Scientist: The target is an N-acetyltransferase domain-containing protein: MLPTYDAVMVPPSTARLRFRQMTEDDLDVMADLLGDPRVMEFYPSPKTREAARAWIEWNEANYAAHGYGLWIVEDHNNTFIGDCGLTWQQVCGRRELEVGYHVRTELQGRGLATEAAAACRDHARSIGVEHLVAIIHPENVRSQRVAVKIGLSLEAEDSTGGMRRLVYGGNL

The starting minibinder is: MEELSKEEIEKLMDKIRKIYRLAVFIVKILKSLDSEDKKVKKIIKILDEIADFLEDILSQYYRR

A model of the two together, with the target as the first chain:
């Protein structure tokens, strides 16, 4: 029996990018992305291949629960760019919807994270999300600039778990 | 208070993710019944709260 679900939607394609759900077939590219210490500079450590598989499965659960999560980001020639999307986070004592993004090291500095994050912001607005955040390490200046470029501004700091994070936010 | 190895924590997170997906699935089934029964509505509310709690644990683990 095929279950009946709400239609699965991804952000519309942009000038350079398209979005699709992660599947197990993406394990190689996701393991390379999340295992790259330059991509994962502001995480405690890069992720192992098994952790990358768990990341995919976590996002499959997000898609099932909400119809969104972190999506695979590719260019229009099907070149893997990274991931970007929308996940719920507990921050400053409340639940907030976060836009998150990771771009392959060799493709950084080209505005691709901004383009992807802007598409995710617009998608969030189109589905009725009222407030969006980006939760960013204080030294991660590049990600902070992305947040500002998509219209978020610094709203708070969160020290949950002993690590200070900047909370950029905006009403949609 | 338990002191868990890295491997034990990863196994726990896998179980939490599976429970989370089950809770979400059950809520979807119960909502599809379109019931006005107060007990059904209460079960949905409780399962939604559980799902939110598990989601917060998973999100904190993977994103931080």
């Amino acid at each position: 029996m095929l279950p009946t679900y709400d239609a699965v939607m991804v952000p519309p394609s942009t000038a350079r990018l398209r979005f699709r759900q992660m599947t197990e077939d993406d394990l190689d590219v996701m393991a390379d992305l999340l295992g790259d210490p330059r991509v994962m500079e502001f995480y405690p450590s890069p992720k192992t291949r098994e952790a990358a598989r768990a990341w995919i499965e976590w996002n499959e659960a997000n898609y099932a629960a909400h119809g969104y999560g972190l999506w695979i980001v590719e260019d229009h020639n099907n070149t893997f760019i990274g991931d970007c999307g929308l996940t719920w986070q507990q921050v400053c004592g409340r639940r907030e919807l976060e836009v998150g993004y990771h771009v392959r090291t060799e493709l950084q500095g080209r505005g691709l994270a901004t383009e992807a994050a802007a598409a995710c912001r617009d998608h969030a607005r189109s589905i009725g999300v009222e407030h969006l955040v980006a939760i960013i390490h204080p030294e991660n200046v590049r990600s902070q600039r992305v947040a500002v470029k998509i219209g978020l501004s610094l709203e708070a700091e969160d020290s949950t778990g002993g690590m200070r994070r900047l909370v950029y936010g905006g009403n949609l | 208070m338990e002191e868990l190895s890295k491997e034990e924590i990863e196994k726990l997170m896998d179980k939490i993710r599976k429970i989370y997906r089950l809770a979400v699935f059950i809520v979807k089934i119960l909502k599809s019944l379109d019931s006005e029964d107060k007990k059904v509505k209460k079960i949905i509310k409780i399962l939604d709260e559980i799902a939110d709690f598990l989601e917060d644990i998973l999100s904190q683990y993977y994103r931080r």

Colleague: All structures and binding effects here are predicted from modelled interfaces, not measured.

Scientist: Would the R21M+Y62W mutant hurt the binder's grip on the target?

Colleague: Yes, it is predicted to weaken binding. In the starting binder, R21 on the first helix rests against target A61, while Y62 on the second meets target A54, W55 and W58 and makes a backbone hydrogen bond to K47. The mutant has no reliable pose. Tryptophan may be too bulky, but either mutation could be responsible, and neither is kept.

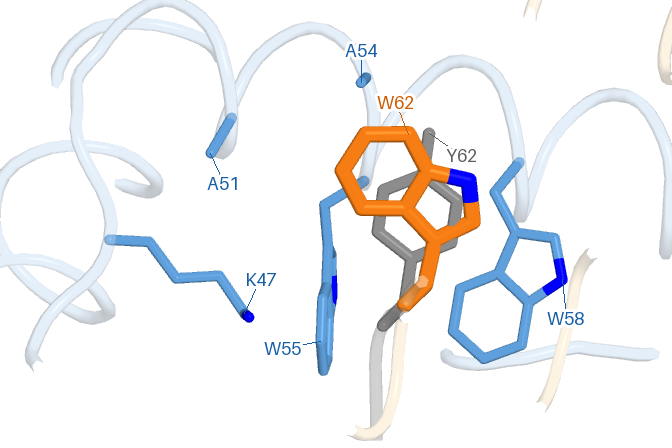
Y62W beside target K47, A54, W55 and W58, with the old side chain gray, the new one orange and target residues blue. These views use one predicted model apiece and draw its polar contacts as dashes; a bond that most other predictions lack is treated as absent in the text.

Scientist: What consequence does D52I have for binding?

Colleague: Predicted binding becomes stronger. Binder D52, on the second helix, forms a salt bridge and a backbone hydrogen bond with target R95. Isoleucine gives up both but still lies against R95. Perhaps a hydrophobic contact with the arginine's carbon chain is worth more than a charge pair competing with water. D52I enters the parent sequence, the best design so far.

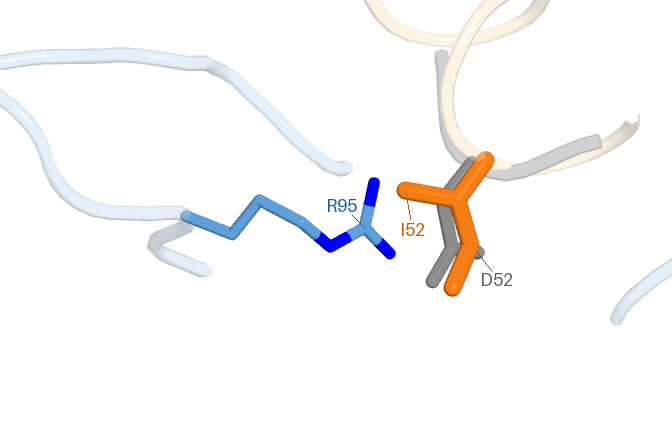
D52I beside target R95.

Scientist: Characterise the effect of E55A.

Colleague: Very unfavourable: predicted binding suffers badly. On the second helix, binder E55 hydrogen-bonds to target H66, leans on W88 and forms a salt bridge with R95. Alanine has neither the reach nor the charge for this, which probably explains why no dependable pose emerges. E55 stays.

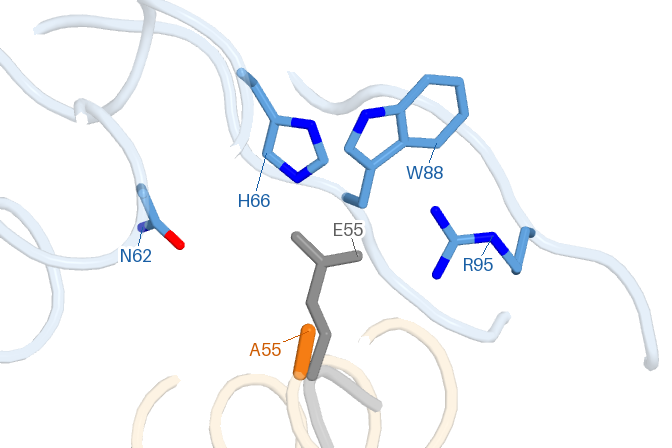
E55A, overlaid on the parent's pose, with target H66, W88 and R95.

Scientist: Does K28R retain less affinity than the parent sequence?

Colleague: Yes, it is predicted to retain less. At this first-helix position, lysine and arginine both hydrogen-bond to the backbone of target A64. Elsewhere, binder L58 loses touch with target W58. The larger arginine might nudge the binder, though the contacts give no clear cause. Lysine remains.

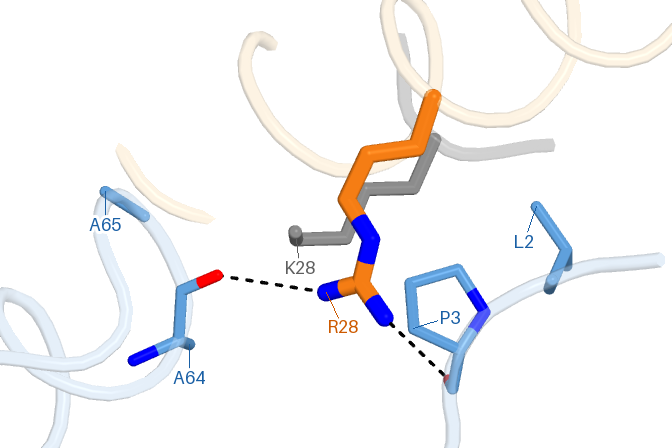
K28R near target A64 and A65.

Scientist: What does L58F do to the interaction?

Colleague: It loosens the modelled interaction greatly, leaving no trustworthy pose. Binder L58 sits on the second helix against target W58. Phenylalanine is also hydrophobic, but its rigid ring may not fit the space that leucine occupies. The parent sequence keeps L58.

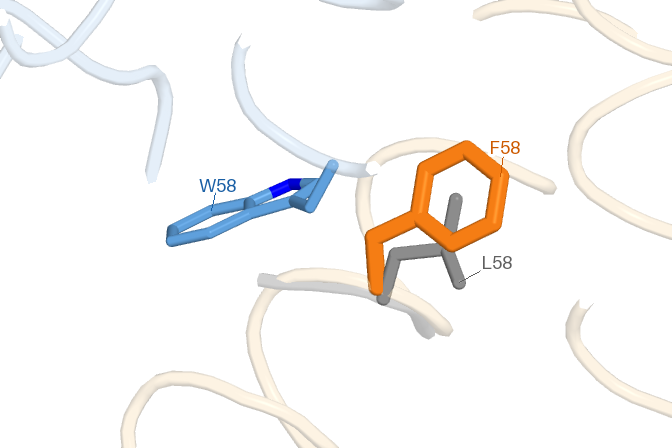
L58F beside target W58.

Scientist: Would Y62G hurt the binder's grip?

Colleague: Yes, predicted binding is far weaker, and the binder's placement becomes uncertain. Glycine removes the ring that covers target A54, W55 and W58, and it also tends to destabilise helices. Either effect could contribute, and the mutation is dropped.

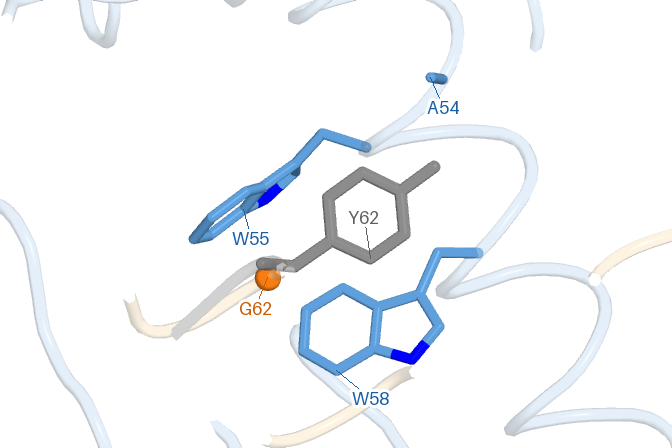
Y62G, overlaid on the parent's pose, with target A54, W55 and W58.

Scientist: What follows from K6N?

Colleague: Binding is expected to become weaker. Binder K6, early in the first helix, only grazes target S45, and asparagine makes no lasting contact. So faint a contact hardly explains the result, although asparagine is also less suited to helices. K6 stays.

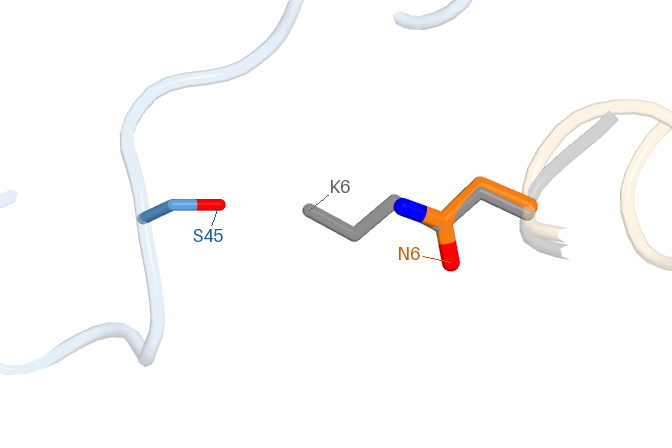
K6N near target S45.

Scientist: How would you characterise Y62H?

Colleague: Very favourable: predicted binding improves greatly. Binder H62 meets target A54, W55 and W58 just as tyrosine does. It also shows the backbone hydrogen bond to target K47 seen in the starting design, while binder L58 loses contact with target W58. These shifts hardly account for so large a gain, but a more compact ring may settle better against the tryptophans. Y62H joins the parent sequence.

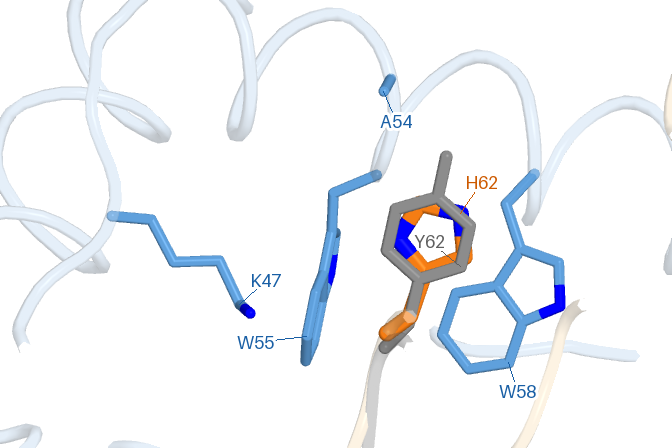
Y62H with target K47, A54, W55 and W58.

Scientist: Does E10L+R21L retain less affinity than the parent sequence?

Colleague: No, it is predicted to hold more. Both positions are on the binder's first helix. E10 has no consistent partner, whereas L10 rests on target E50, and L21 takes over the arginine's contact with target A61. Leucine removes a negative charge near E50 and offers A61 a nonpolar neighbour, so either mutation could help.

Along the second helix, binder R63 trades a hydrogen bond to target Y43 for one to the backbone of I135, lying against that residue and near the like-charged R165. Binder D56 loses its salt bridge to target R95, and E55 packs less against target H66. Both mutations are carried forward.

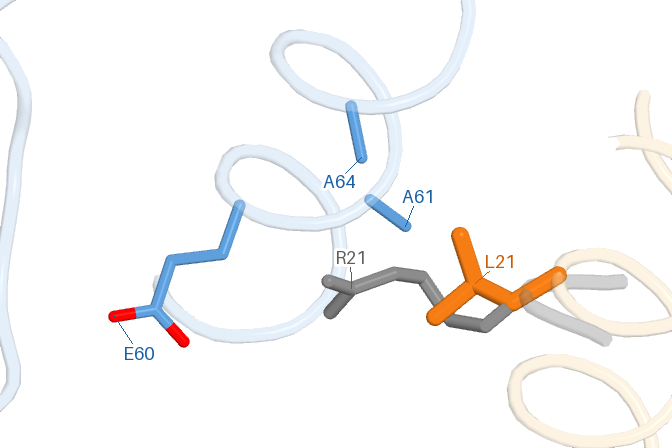
R21L near target E60, A61 and A64.

Scientist: Say what R63T does to the interaction.

Colleague: Nothing notable; the modelled interaction holds. The binder gives up its salt bridge to target E98 and its contacts with I135, but also removes a positive charge near R165. Threonine instead touches target W55 and W58 and hydrogen-bonds to Q89. The losses and gains seem to balance, and R63 stays.

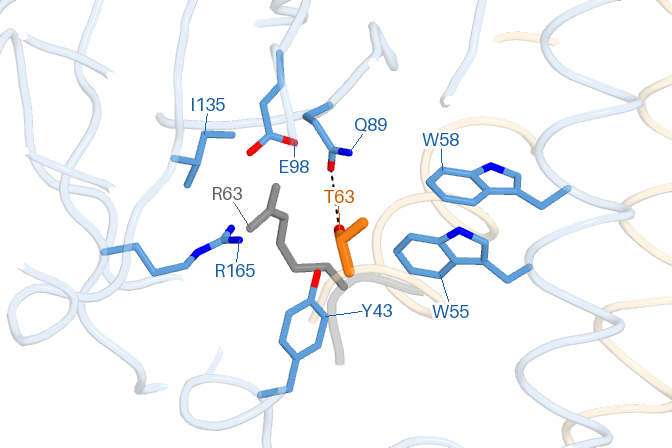
R63T among target W55, W58, Q89, E98, I135 and R165.

Scientist: Would L10Y+E55R hurt the grip?

Colleague: Yes, predicted binding weakens sharply, with no reliable pose. Tyrosine puts a larger side chain where binder L10 meets target E50. Arginine replaces the binder's salt-bridging E55 with a positive charge facing target R95. Given E55A, I suspect position 55, but the pair cannot be separated here. Neither is kept.

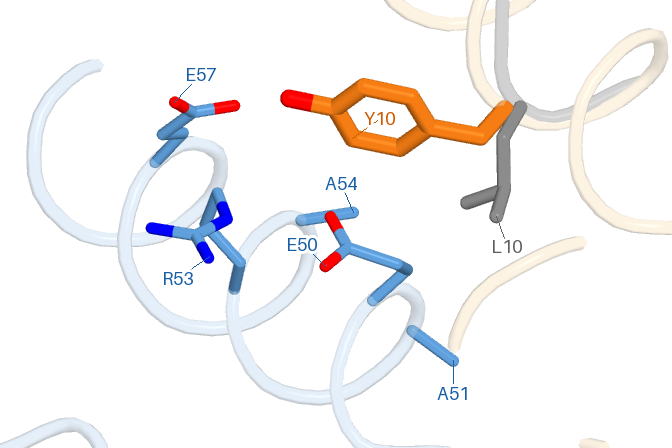
L10Y, overlaid on the parent's pose, near target E50, A51 and A54.

Scientist: What consequence does D56T have?

Colleague: Essentially none; predicted binding is unchanged. Binder D56, on the second helix, now only touches target Q90, and threonine does the same. With the salt bridge to target R95 already gone, the charge appears dispensable. The parent sequence is unaltered.

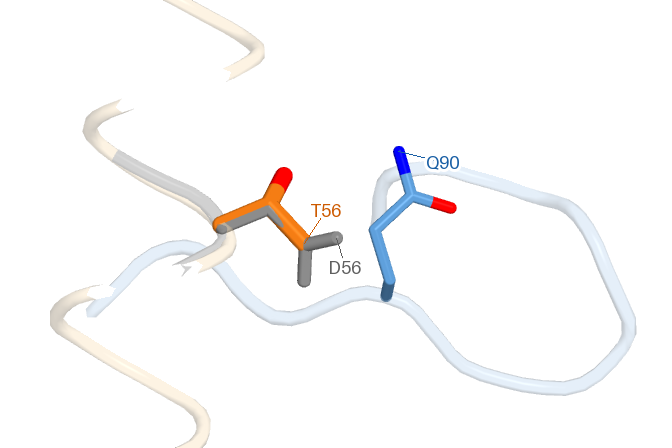
D56T beside target Q90.

Scientist: And how would you describe the effect of D56Y?

Colleague: Neutral: predicted binding is about the same. Tyrosine also lies against target Q90, while binder S59 loses its hydrogen bond to the backbone of target W88. Position 56 seems to have room for a ring without profiting from it, so D56 remains.

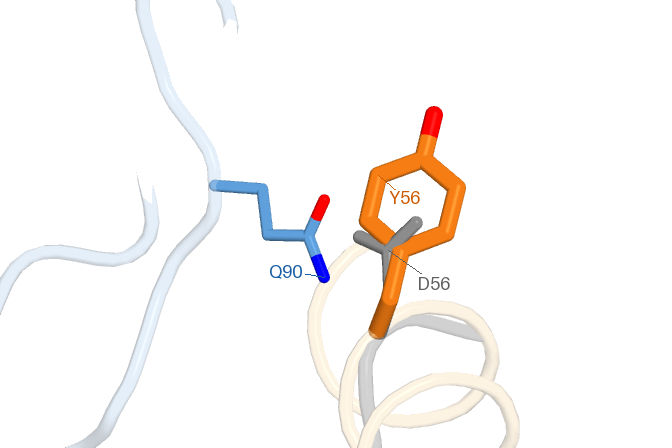
D56Y beside target Q90.

Scientist: Does R17K+E55R retain less affinity than the parent sequence?

Colleague: Yes, far less is predicted, and no credible pose is found. Binder R17, on the first helix, forms a salt bridge with target E57 and touches A61. Lysine preserves that charge, whereas E55R reverses the charge facing target R95. The reversal is the likelier cause, though R17K is not tested alone. Both are discarded.

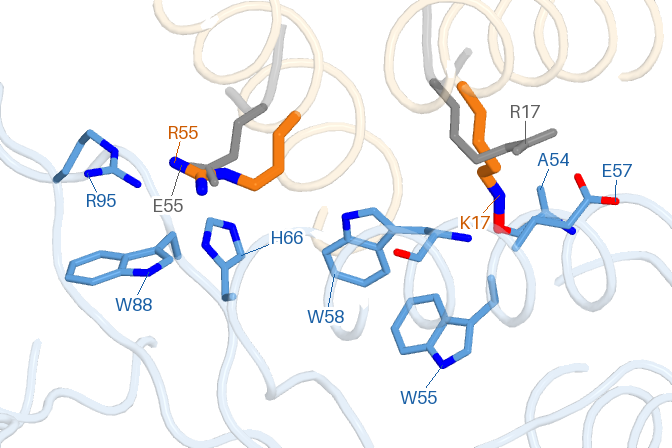
R17K+E55R with target E57, H66, W88 and R95.

Scientist: What does H62F do to the interaction?

Colleague: Little; the interaction is expected to hold. Phenylalanine keeps the contacts with target A54, W55 and W58 and the backbone hydrogen bond to K47. Binder L10 gains contact with target A51, and binder R63 shifts its packing from target I135 to Q89. Histidine's nitrogens therefore seem unnecessary, and what may matter is a ring smaller than tyrosine's hydroxyl-tipped one. H62 stays.

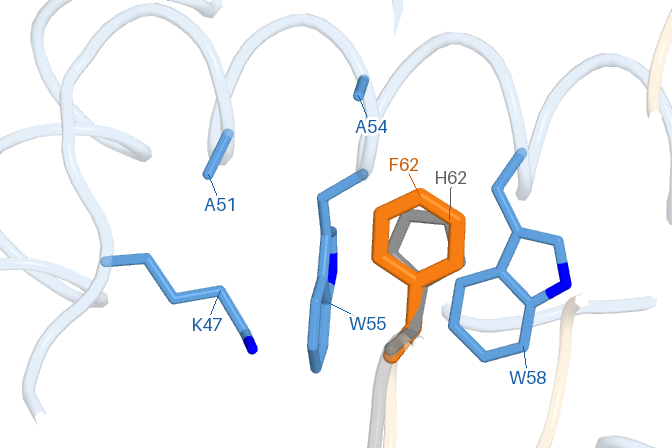
H62F with target K47, A54, W55 and W58.

Scientist: Would E55K hurt the binder's grip?

Colleague: Yes, predicted binding is much weaker, without a dependable pose. Lysine cannot accept a hydrogen bond from target H66, and it would be expected to repel target R95. Here a charge reversal at binder position 55 is damaging on its own, so E55 is retained.

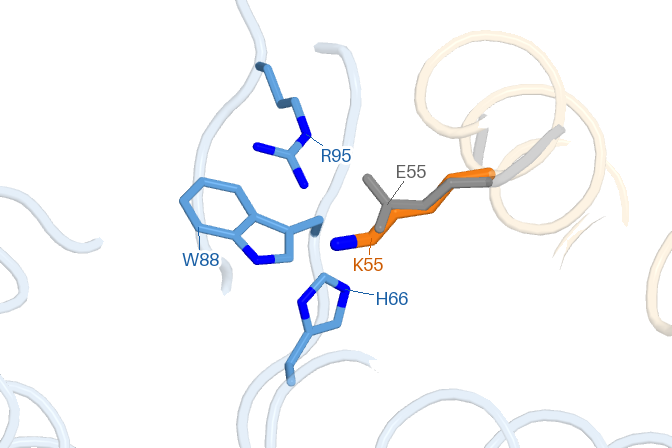
E55K, overlaid on the parent's pose, with target H66, W88 and R95.

Scientist: What comes of E55D+R63Y?

Colleague: Predicted binding becomes far weaker, and the pose is unresolved. Aspartate keeps the binder's negative charge but may be too short to reach both target H66 and R95. Tyrosine cannot form R63's salt bridge to target E98 and adds a rigid ring. Threonine does without that bridge, so reach at 55 or crowding at 63 is more plausible, but neither is isolated. Both are left out.

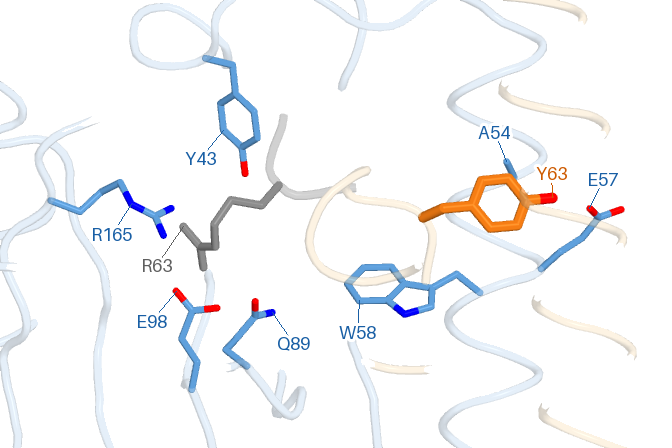
R63Y, overlaid on the parent's pose, near target W58, Q89, E98 and R165.

Scientist: Which design is best overall?

Colleague: The one carrying E10L+R21L+D52I+Y62H, which has a confidently modelled interface and is predicted to bind far better than the start. Its sequence is: MEELSKEEILKLMDKIRKIYLLAVFIVKILKSLDSEDKKVKKIIKILDEIAIFLEDILSQYHRR

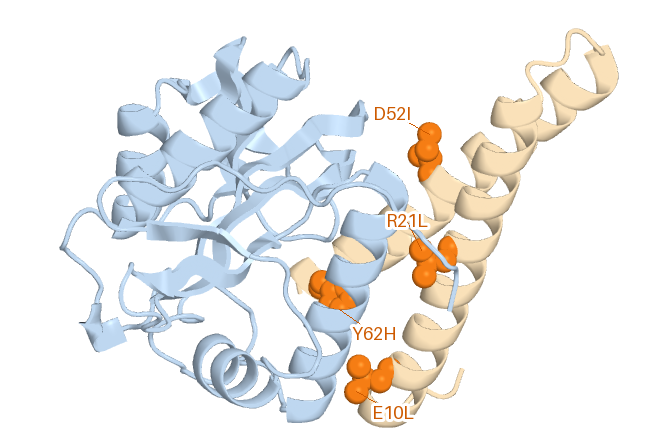
The whole final complex, with the target pale blue, the binder pale orange and the changed side chains as orange spheres.

Scientist: What does this target want from a binder?

Colleague: On the binder's second helix, the predictions favor glutamate at 55, linking target H66, W88 and R95, and a compact ring, histidine or phenylalanine, at 62 against target A54, W55 and W58. They prefer isoleucine to aspartate at 52, beside target R95, and leucine to phenylalanine at 58, against target W58. Position 56 tolerates threonine or tyrosine, and 63 tolerates threonine.

On the first helix, they favor leucines at 10 and 21, supported only as a pair, and the original lysines at 6 and 28. Binder R17 pairs with target E57, and Y20 and V24 cover target A65, though none of these is tested alone.

Above all, the predictions argue against glycine at 62, phenylalanine at 58 and replacing E55, since every mutant lacking that glutamate is predicted to bind far more weakly.